# Mutating a minibinder against a halobacterial ArsR family regulator

Target, an ArsR family transcriptional regulator from Halobacteria (possibly a single domain of it): MGDSEDSDDERDDTGKFTEKYPASAFLDALRNLGGAAGTADVADEIGCPQRTAYHRLSNLRDDGQIDSRQVGGAMLWVVENGG

Starting binder, 88 residues: SRRLRRIRRIRRMREVLREVSIEELDRLIRAVGEGREAGKRAIRNSPNLSPRIKRVLLETLGGIGEATFYFVLMQNLQRQIRARRAAQ

Co-folded model of the target and the binder:
């Protein structure tokens, strides 16, 4: 496991990146919820802790892939704006 | 499952919102924007919503986050405004 940086890890995995919650899953969750959703509902859609969803959604926002707004006491994440 | 139940709640919410006037949608949006409890009070006390619509909305607001609920209201309001303008 630690003798070579890029040796055989890819072959033994199911062909997937080792990240448990890939960024595409969060984008898909937002789309499935209608183009926007609160952190709690994204977390529940994915099956991850809310803290995890918040960090991943924040990274997507910082990358410019989604936007966010404060609504009441919660953050709303927006991937679709109806164009 | 929880995911499927949430998706069904949102779909049912969208269905009943077609029966809600633009003016009432605007009132609900303002209340939910202040927070979950203000949203619940506005739904319960509305003279313009049938008891069936109130039950669907309260169940949905109890089962999803307030930000998501707010977004579904806004989406429906925008859709109804567009439809009214197209009919003029």
């Amino acid at each position: 496991m630690g003798d070579s940086e890029d040796s055989d890890d890819e072959r033994d995995d199911t062909g997937k990146f080792t990240e448990k919650y890939p960024a595409s899953a969060f984008l898909d969750a937002l789309r499935n919820l209608g183009g926007a959703a609160g952190t709690a509902d994204v977390a529940d859609e994915i099956g991850c802790p809310q803290r995890t969803a918040y960090h991943r959604l924040s990274n997507l926002r910082d990358d410019g892939q989604i936007d966010s707004r404060q609504v009441g006491g919660a953050m709303l994440w927006v991937v679709e704006n109806g164009g | 499952s929880r995911r499927l139940r949430r998706i069904r709640r949102i779909r049912r919410m969208r269905e009943v919102l077609r029966e809600v006037s633009i003016e009432e949608l605007d009132r609900l949006i303002r209340a939910v924007g202040e927070g979950r409890e203000a949203g619940k009070r506005a739904i319960r006390n509305s003279p313009n919503l049938s008891p069936r619509i109130k039950r669907v909305l309260l169940e949905t607001l109890g089962g999803i986050g307030e930000a998501t609920f707010y977004f579904v209201l806004m989406q429906n309001l925008q859709r109804q405004i567009r439809a009214r303008r197209a009919a003029q």

The site has an acidic helical patch (target D41, D44 and E45), a glycine-rich loop (G34 to G38) following L33, and a pair of strands carrying R69, V71, A74 and L76, with G72 in the turn between them. The binder's first helix faces the acidic patch, and its fifth helix lies against the loop and strands.

All structures and binding effects here are computed, and none has been tested experimentally. Each mutant is compared with the parent sequence, meaning the best design up to that point.

## R3->L

Predicted binding is reduced with R3->L. Binder R3, on helix 1, forms a salt bridge with target E45. Leucine packs against E45 and N32 but has no charge to pair. Binder R6 picks up a bridge to target D41, which apparently does not make up the loss.

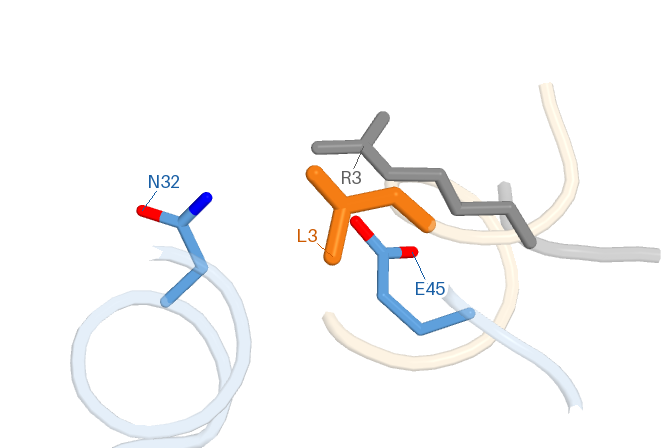
R3->L beside target N32 and E45, with the old side chain gray, the new one orange and target residues blue. Here and below, any dashes link polar atoms that lie close in one sampled model; a bond that most other predictions lack is treated as absent in the text.

## S1->N + E66->L + F71->Q

The mutant S1->N + E66->L + F71->Q falls far behind in the prediction, with no reliable placement on the target. Binder S1 has no lasting contact to lose. On helix 5, E66 hydrogen-bonds to the backbone of target G73 and rests on A74, while F71 covers target G34, G35, A36 and L76. Trading that ring for a polar amide is a plausible cause, but the three effects cannot be separated.

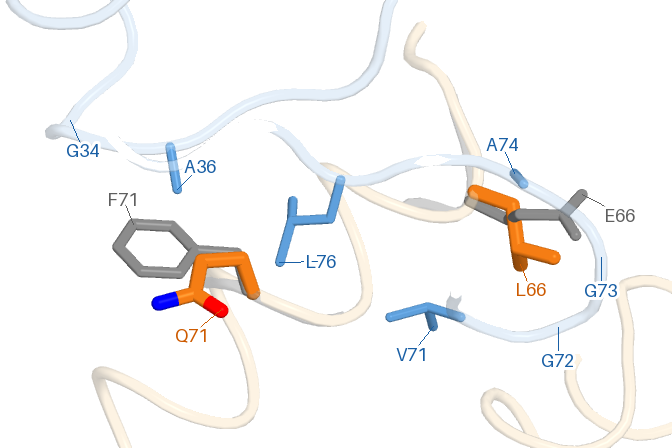
F71->Q and E66->L with target G34, A36, V71 to A74 and L76.

## R3->L + I64->A + A67->N

With R3->L + I64->A + A67->N, the modelled interaction gets much weaker and the binding pose becomes uncertain. Beyond removing the R3 charge, the mutations shorten I64, a loop residue grazing target D41, and put a larger polar group where binder A67 meets target L76. R3->L alone costs less, so one or both of the others probably contribute.

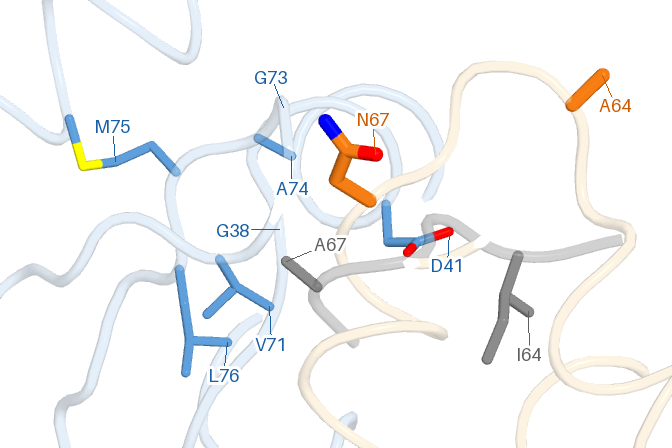
A67->N and I64->A, overlaid on the parent's pose, near target G38, D41, V71 and G73 to L76.

## R3->T + A67->Q + F71->A

Predicted binding drops sharply for R3->T + A67->Q + F71->A, and no convincing complex emerges. Threonine cannot form a salt bridge with target E45, and both binder side chains that cover target L76 change: one becomes long and polar, the other loses its ring. Any of these could be responsible.

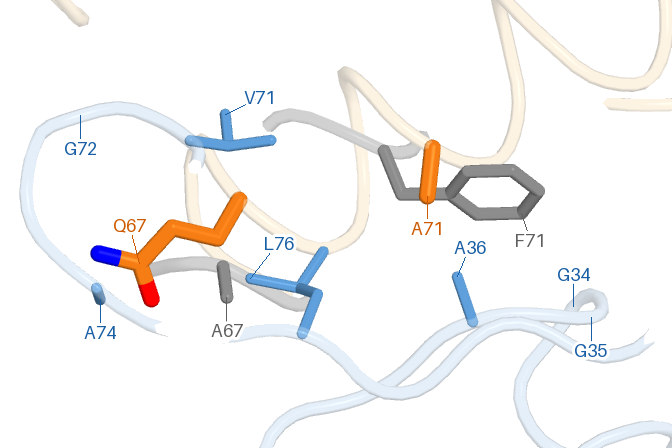
A67->Q and F71->A among target G34 to A36, V71, G72, A74 and L76.

## E66->S

E66->S comes out ahead in the prediction and becomes the parent sequence. Serine gives up the hydrogen bond to target G73 and only brushes A74. Elsewhere, binder T68 gains packing against target D41, while binder R6 loses its bridge to D44. The contacts do not clearly explain the gain, though removing a negative charge may help against so acidic a target.

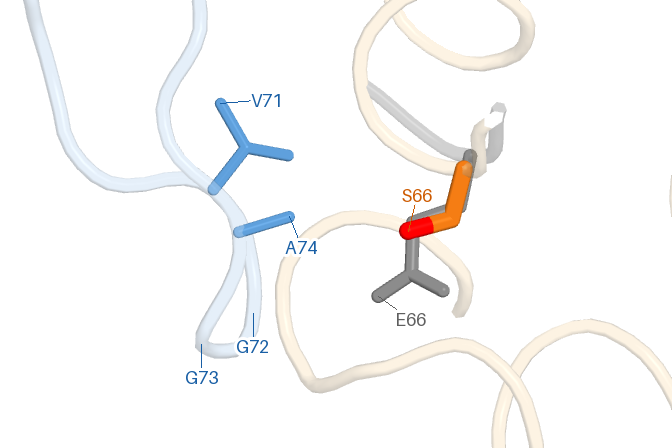
E66->S next to target V71, G72, G73 and A74.

## R3->Y

The modelled interaction gets weaker with R3->Y. Tyrosine still lies against target E45 but cannot pair with its charge. Binder R6 also leaves E45, bridging to D41 and D44 instead. As with leucine, packing at position 3 seems a poor substitute for a positive charge.

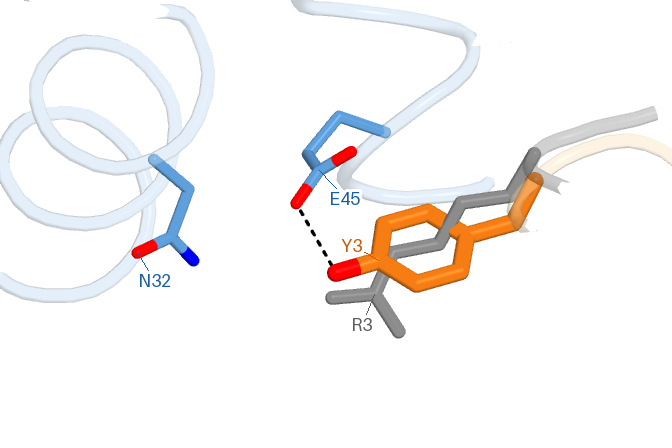
R3->Y near target N32 and E45.

## L4->E

L4->E greatly reduces predicted binding and leaves the pose unresolved. Binder L4 makes no persistent target contact, so no lost contact explains this. Glutamate might disturb the binder's own packing, or weaken the attraction between helix 1 and the acidic patch.

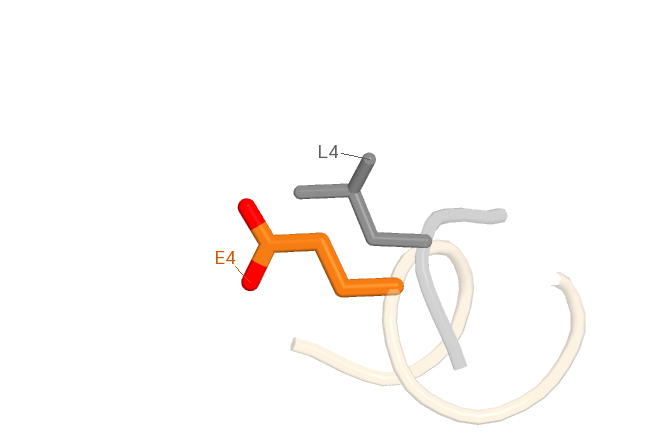
L4->E overlaid on the parent's pose, with no target residue close enough to draw.

## I7->R + N76->G + L77->R

Predicted binding is improved by I7->R + N76->G + L77->R, and all three are carried forward. Binder I7 has no regular contact with the target, whereas R7 forms a salt bridge with E45, one helical turn along from R3. Binder R2 loses its packing on target D44. Positions 76 and 77, on helix 5, stay out of steady contact before and after. The new bridge is the most visible explanation, but no mutant isolates it.

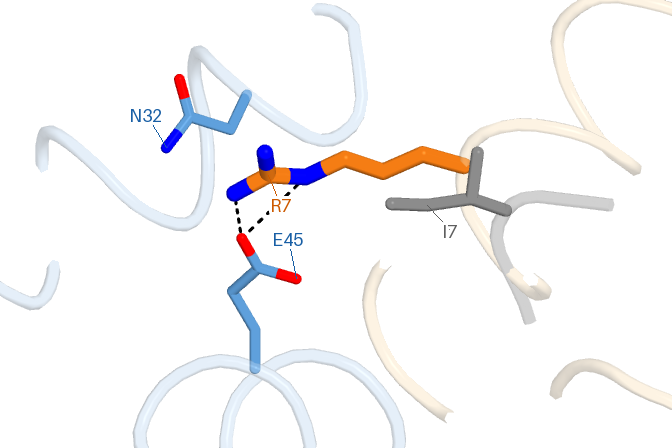
I7->R with target N32 and E45.

## Y70->M

Y70->M lands far behind the parent sequence in the prediction. Methionine packs on target V71, as tyrosine does, but two other contacts disappear: the backbone hydrogen bond from binder G33, in helix 2, to target G72, and the packing of binder R6 on target D41. The rigid ring may help seat the whole binder.

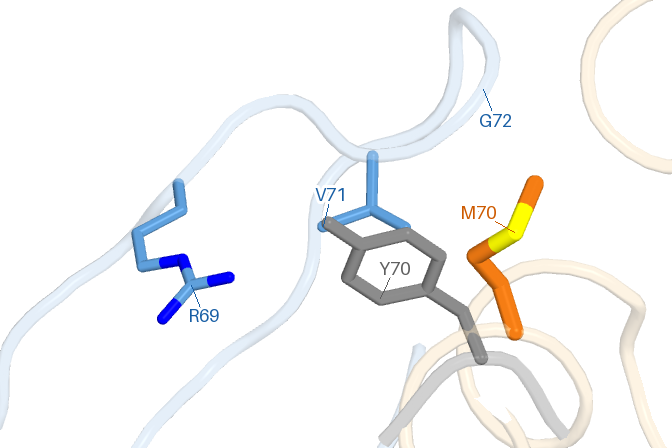
Y70->M alongside target R69, V71 and G72.

## Y70->L

For Y70->L, the modelled interaction is much weaker. Leucine keeps the contact with target V71 and loses the same two contacts as methionine. A hydrophobic side chain alone therefore seems insufficient, although these mutants cannot distinguish the value of tyrosine's ring from that of its hydroxyl.

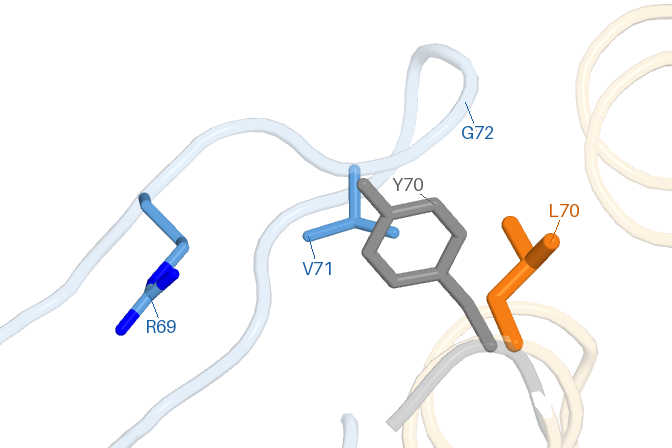
Y70->L alongside target R69, V71 and G72.

## Q75->H

Q75->H lowers predicted binding. Binder Q75, on helix 5, hydrogen-bonds to the backbone of target G34, while histidine holds no stable contact. The flexible glutamine probably reaches the loop in a way that the shorter, stiffer histidine cannot.

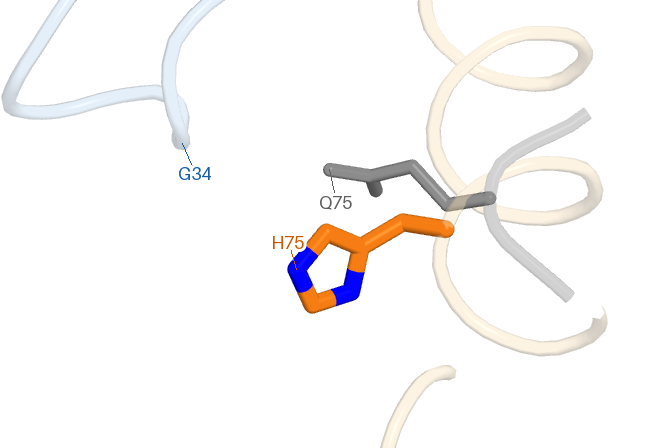
Q75->H near target G34.

## E34->R

Predicted binding is essentially unchanged by E34->R, and the parent sequence stays. This helix 2 position only skims target G72 with either side chain. Even a charge reversal seems to matter little here, where there is no charged partner.

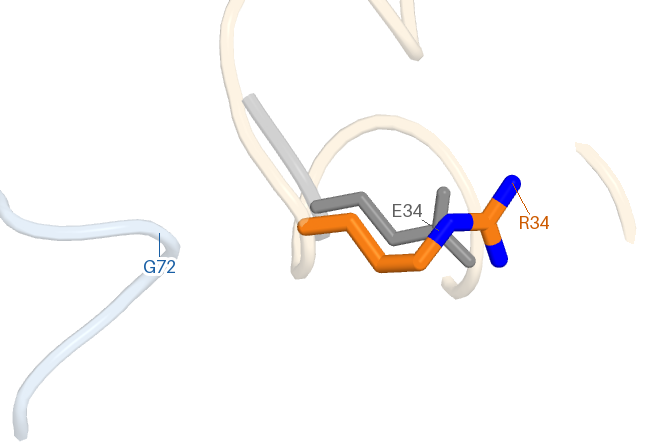
E34->R near target G72.

## R7->Y + I64->H + A67->G

R7->Y + I64->H + A67->G fares far worse in the prediction, without a dependable pose. The mutant removes the charge that pairs binder R7 with target E45, places histidine near target D41, and deletes the methyl group that meets target L76. Their individual shares are unknown.

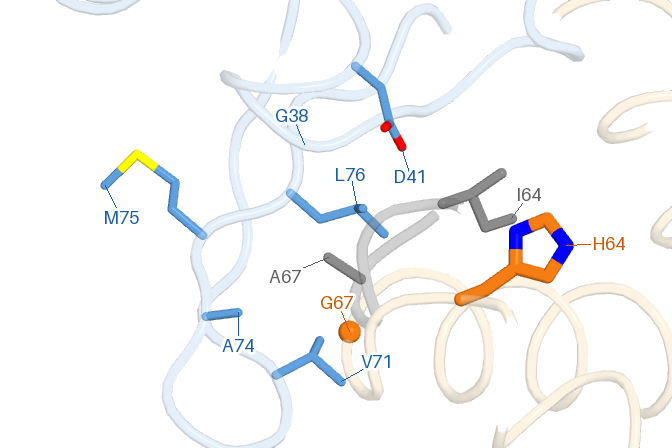
A67->G and I64->H with target G38, D41, V71 and A74 to L76.

## V72->K

The modelled interaction gets stronger with V72->K, which joins the parent sequence. Valine at this helix 5 position has no sustained target contact, but lysine hydrogen-bonds to the backbone of target L33. Its long side chain and terminal amine suit an exposed carbonyl near the end of a helix. Binder R2 also gains a salt bridge with target D44, and R6 gains packing on L33, so the benefit may be spread across the interface.

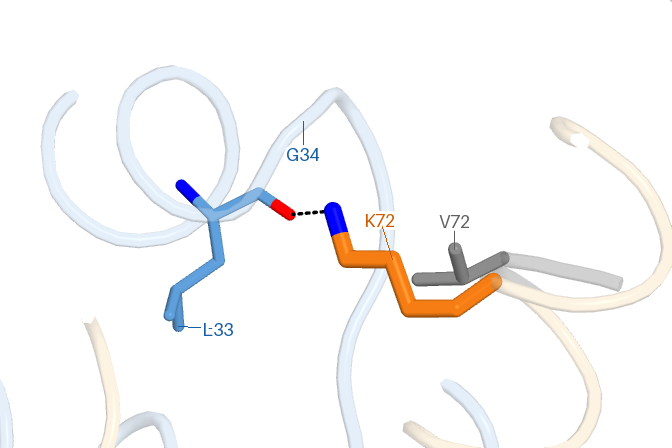
V72->K beside target L33 and G34.

## F71->E

Predicted binding falls steeply with F71->E, and the binder finds no well-defined position. Binder F71 covers a flat, largely nonpolar surface made of target G34, G35, A36 and L76. Glutamate offers much less area and would have to shed water from its charge to sit there.

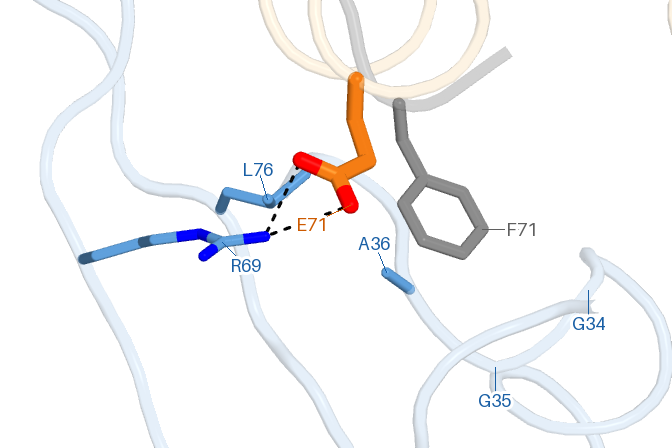
F71->E with target G34 to A36, R69 and L76.

## A67->G

A67->G comes out far behind in the prediction. Alanine's methyl group packs on target L76, whereas glycine makes only glancing contact with L76 and A74. Binder R6 also loses its bridge to target D44. The missing methyl probably loosens a close fit, and glycine may destabilize helix 5 as well.

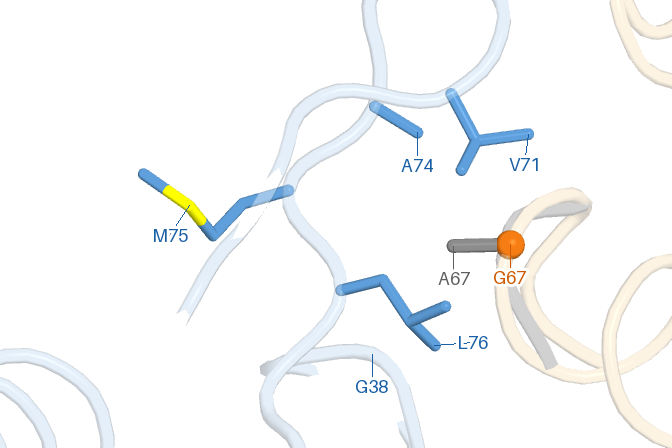
A67->G facing target G38, V71 and A74 to L76.

## E34->K + I64->V + F71->Y

With E34->K + I64->V + F71->Y, predicted binding is reduced. Binder positions 34 and 64 keep their marginal contacts with target G72 and D41, respectively. Tyrosine still covers target G35, A36 and L76 but loses G34. Its hydroxyl may shift the ring, though the other two mutations could share the cost.

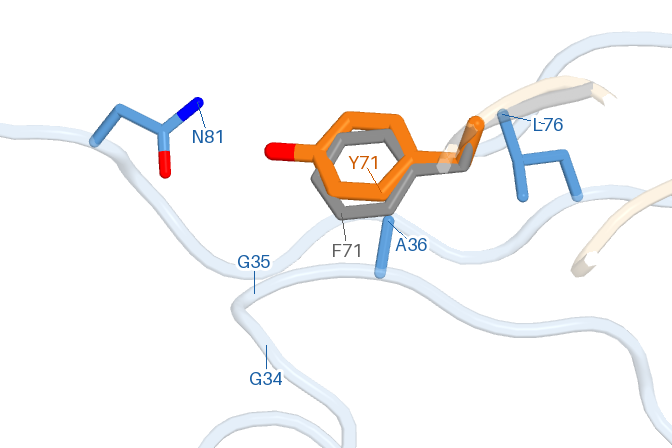
F71->Y with target G34 to A36, L76 and N81.

## R7->H + G65->H + F71->V

The modelled interaction weakens greatly for R7->H + G65->H + F71->V, and no trustworthy pose remains. Histidine is mostly neutral, making it a poor replacement for R7 opposite target E45. Binder G65, in the loop before helix 5, hydrogen-bonds through its backbone to target D41 and may have no room for a side chain. Valine is much smaller than the F71 ring. All three are plausible causes.

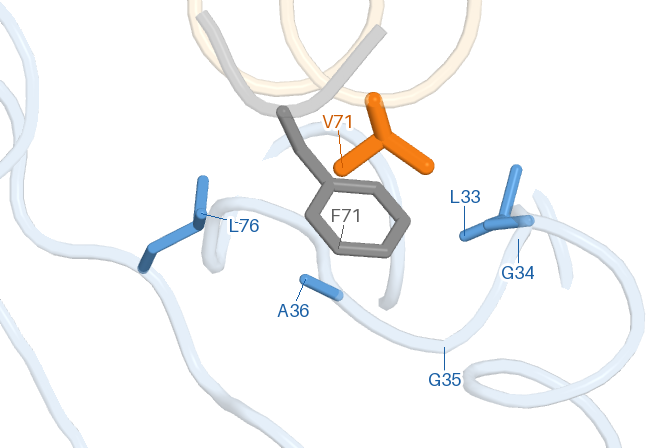
F71->V with target L33 to A36 and L76.

## F71->M

F71->M brings a large drop in predicted binding. Methionine keeps target A36 and L76 but loses G34 and G35. Glycines leave their backbone open to a flat ring, and a narrow, flexible side chain apparently cannot cover it, even when hydrophobic.

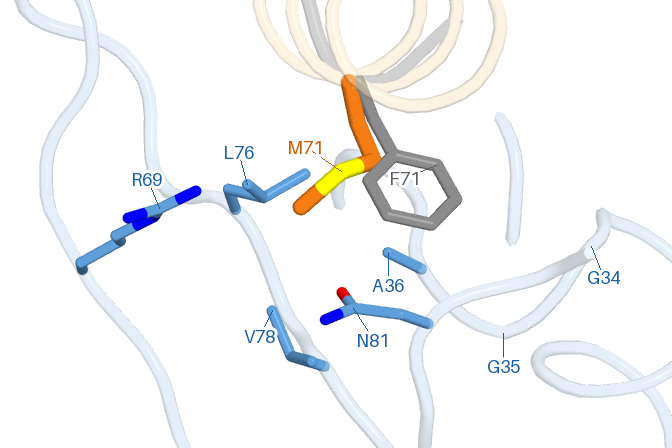
F71->M with target G34 to A36, R69, L76, V78 and N81.

## The final design

The best design carries I7->R + E66->S + V72->K + N76->G + L77->R. Its predicted binding is far better than that of the starting binder, and its interface is modelled with confidence.

Final sequence: SRRLRRRRRIRRMREVLREVSIEELDRLIRAVGEGREAGKRAIRNSPNLSPRIKRVLLETLGGIGSATFYFKLMQGRQRQIRARRAAQ

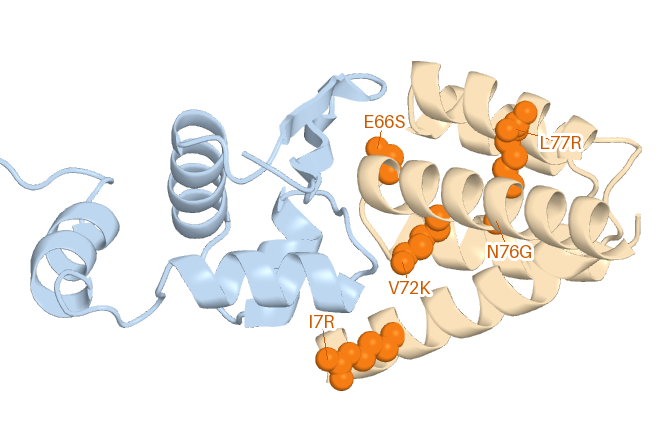
The final complex, with the target pale blue, the binder pale orange and side chains that differ from the start shown as orange spheres.

## What this target wants from a binder

The predictions favor positive charge facing the acidic helix. In the final model, binder R2, R6 and R7 form salt bridges with target D44 and E45, and R3 packs on E45 and hydrogen-bonds to its backbone. Leucine or tyrosine at position 3 is disfavored, as is glutamate at position 4.

On helix 5, the models favor a close, specific fit: alanine at 67 against target L76, phenylalanine at 71 across G34 to A36, and tyrosine at 70, which packs on target V71 and, in the final model, hydrogen-bonds to R69. Aliphatic replacements for either ring, glutamate at 71 and glycine at 67 carry large predicted penalties.

Around this core, long hydrogen-bond donors, K72 and Q75, are favored for reaching the backbone of target L33 and G34, and serine is preferred to glutamate at 66. Binder G33 bonds to target G72, G65 to D41, and T68 to G38 and D41. These three persist in the final model, though none is mutated on its own. Position 34 appears tolerant, accepting either charge with little predicted effect.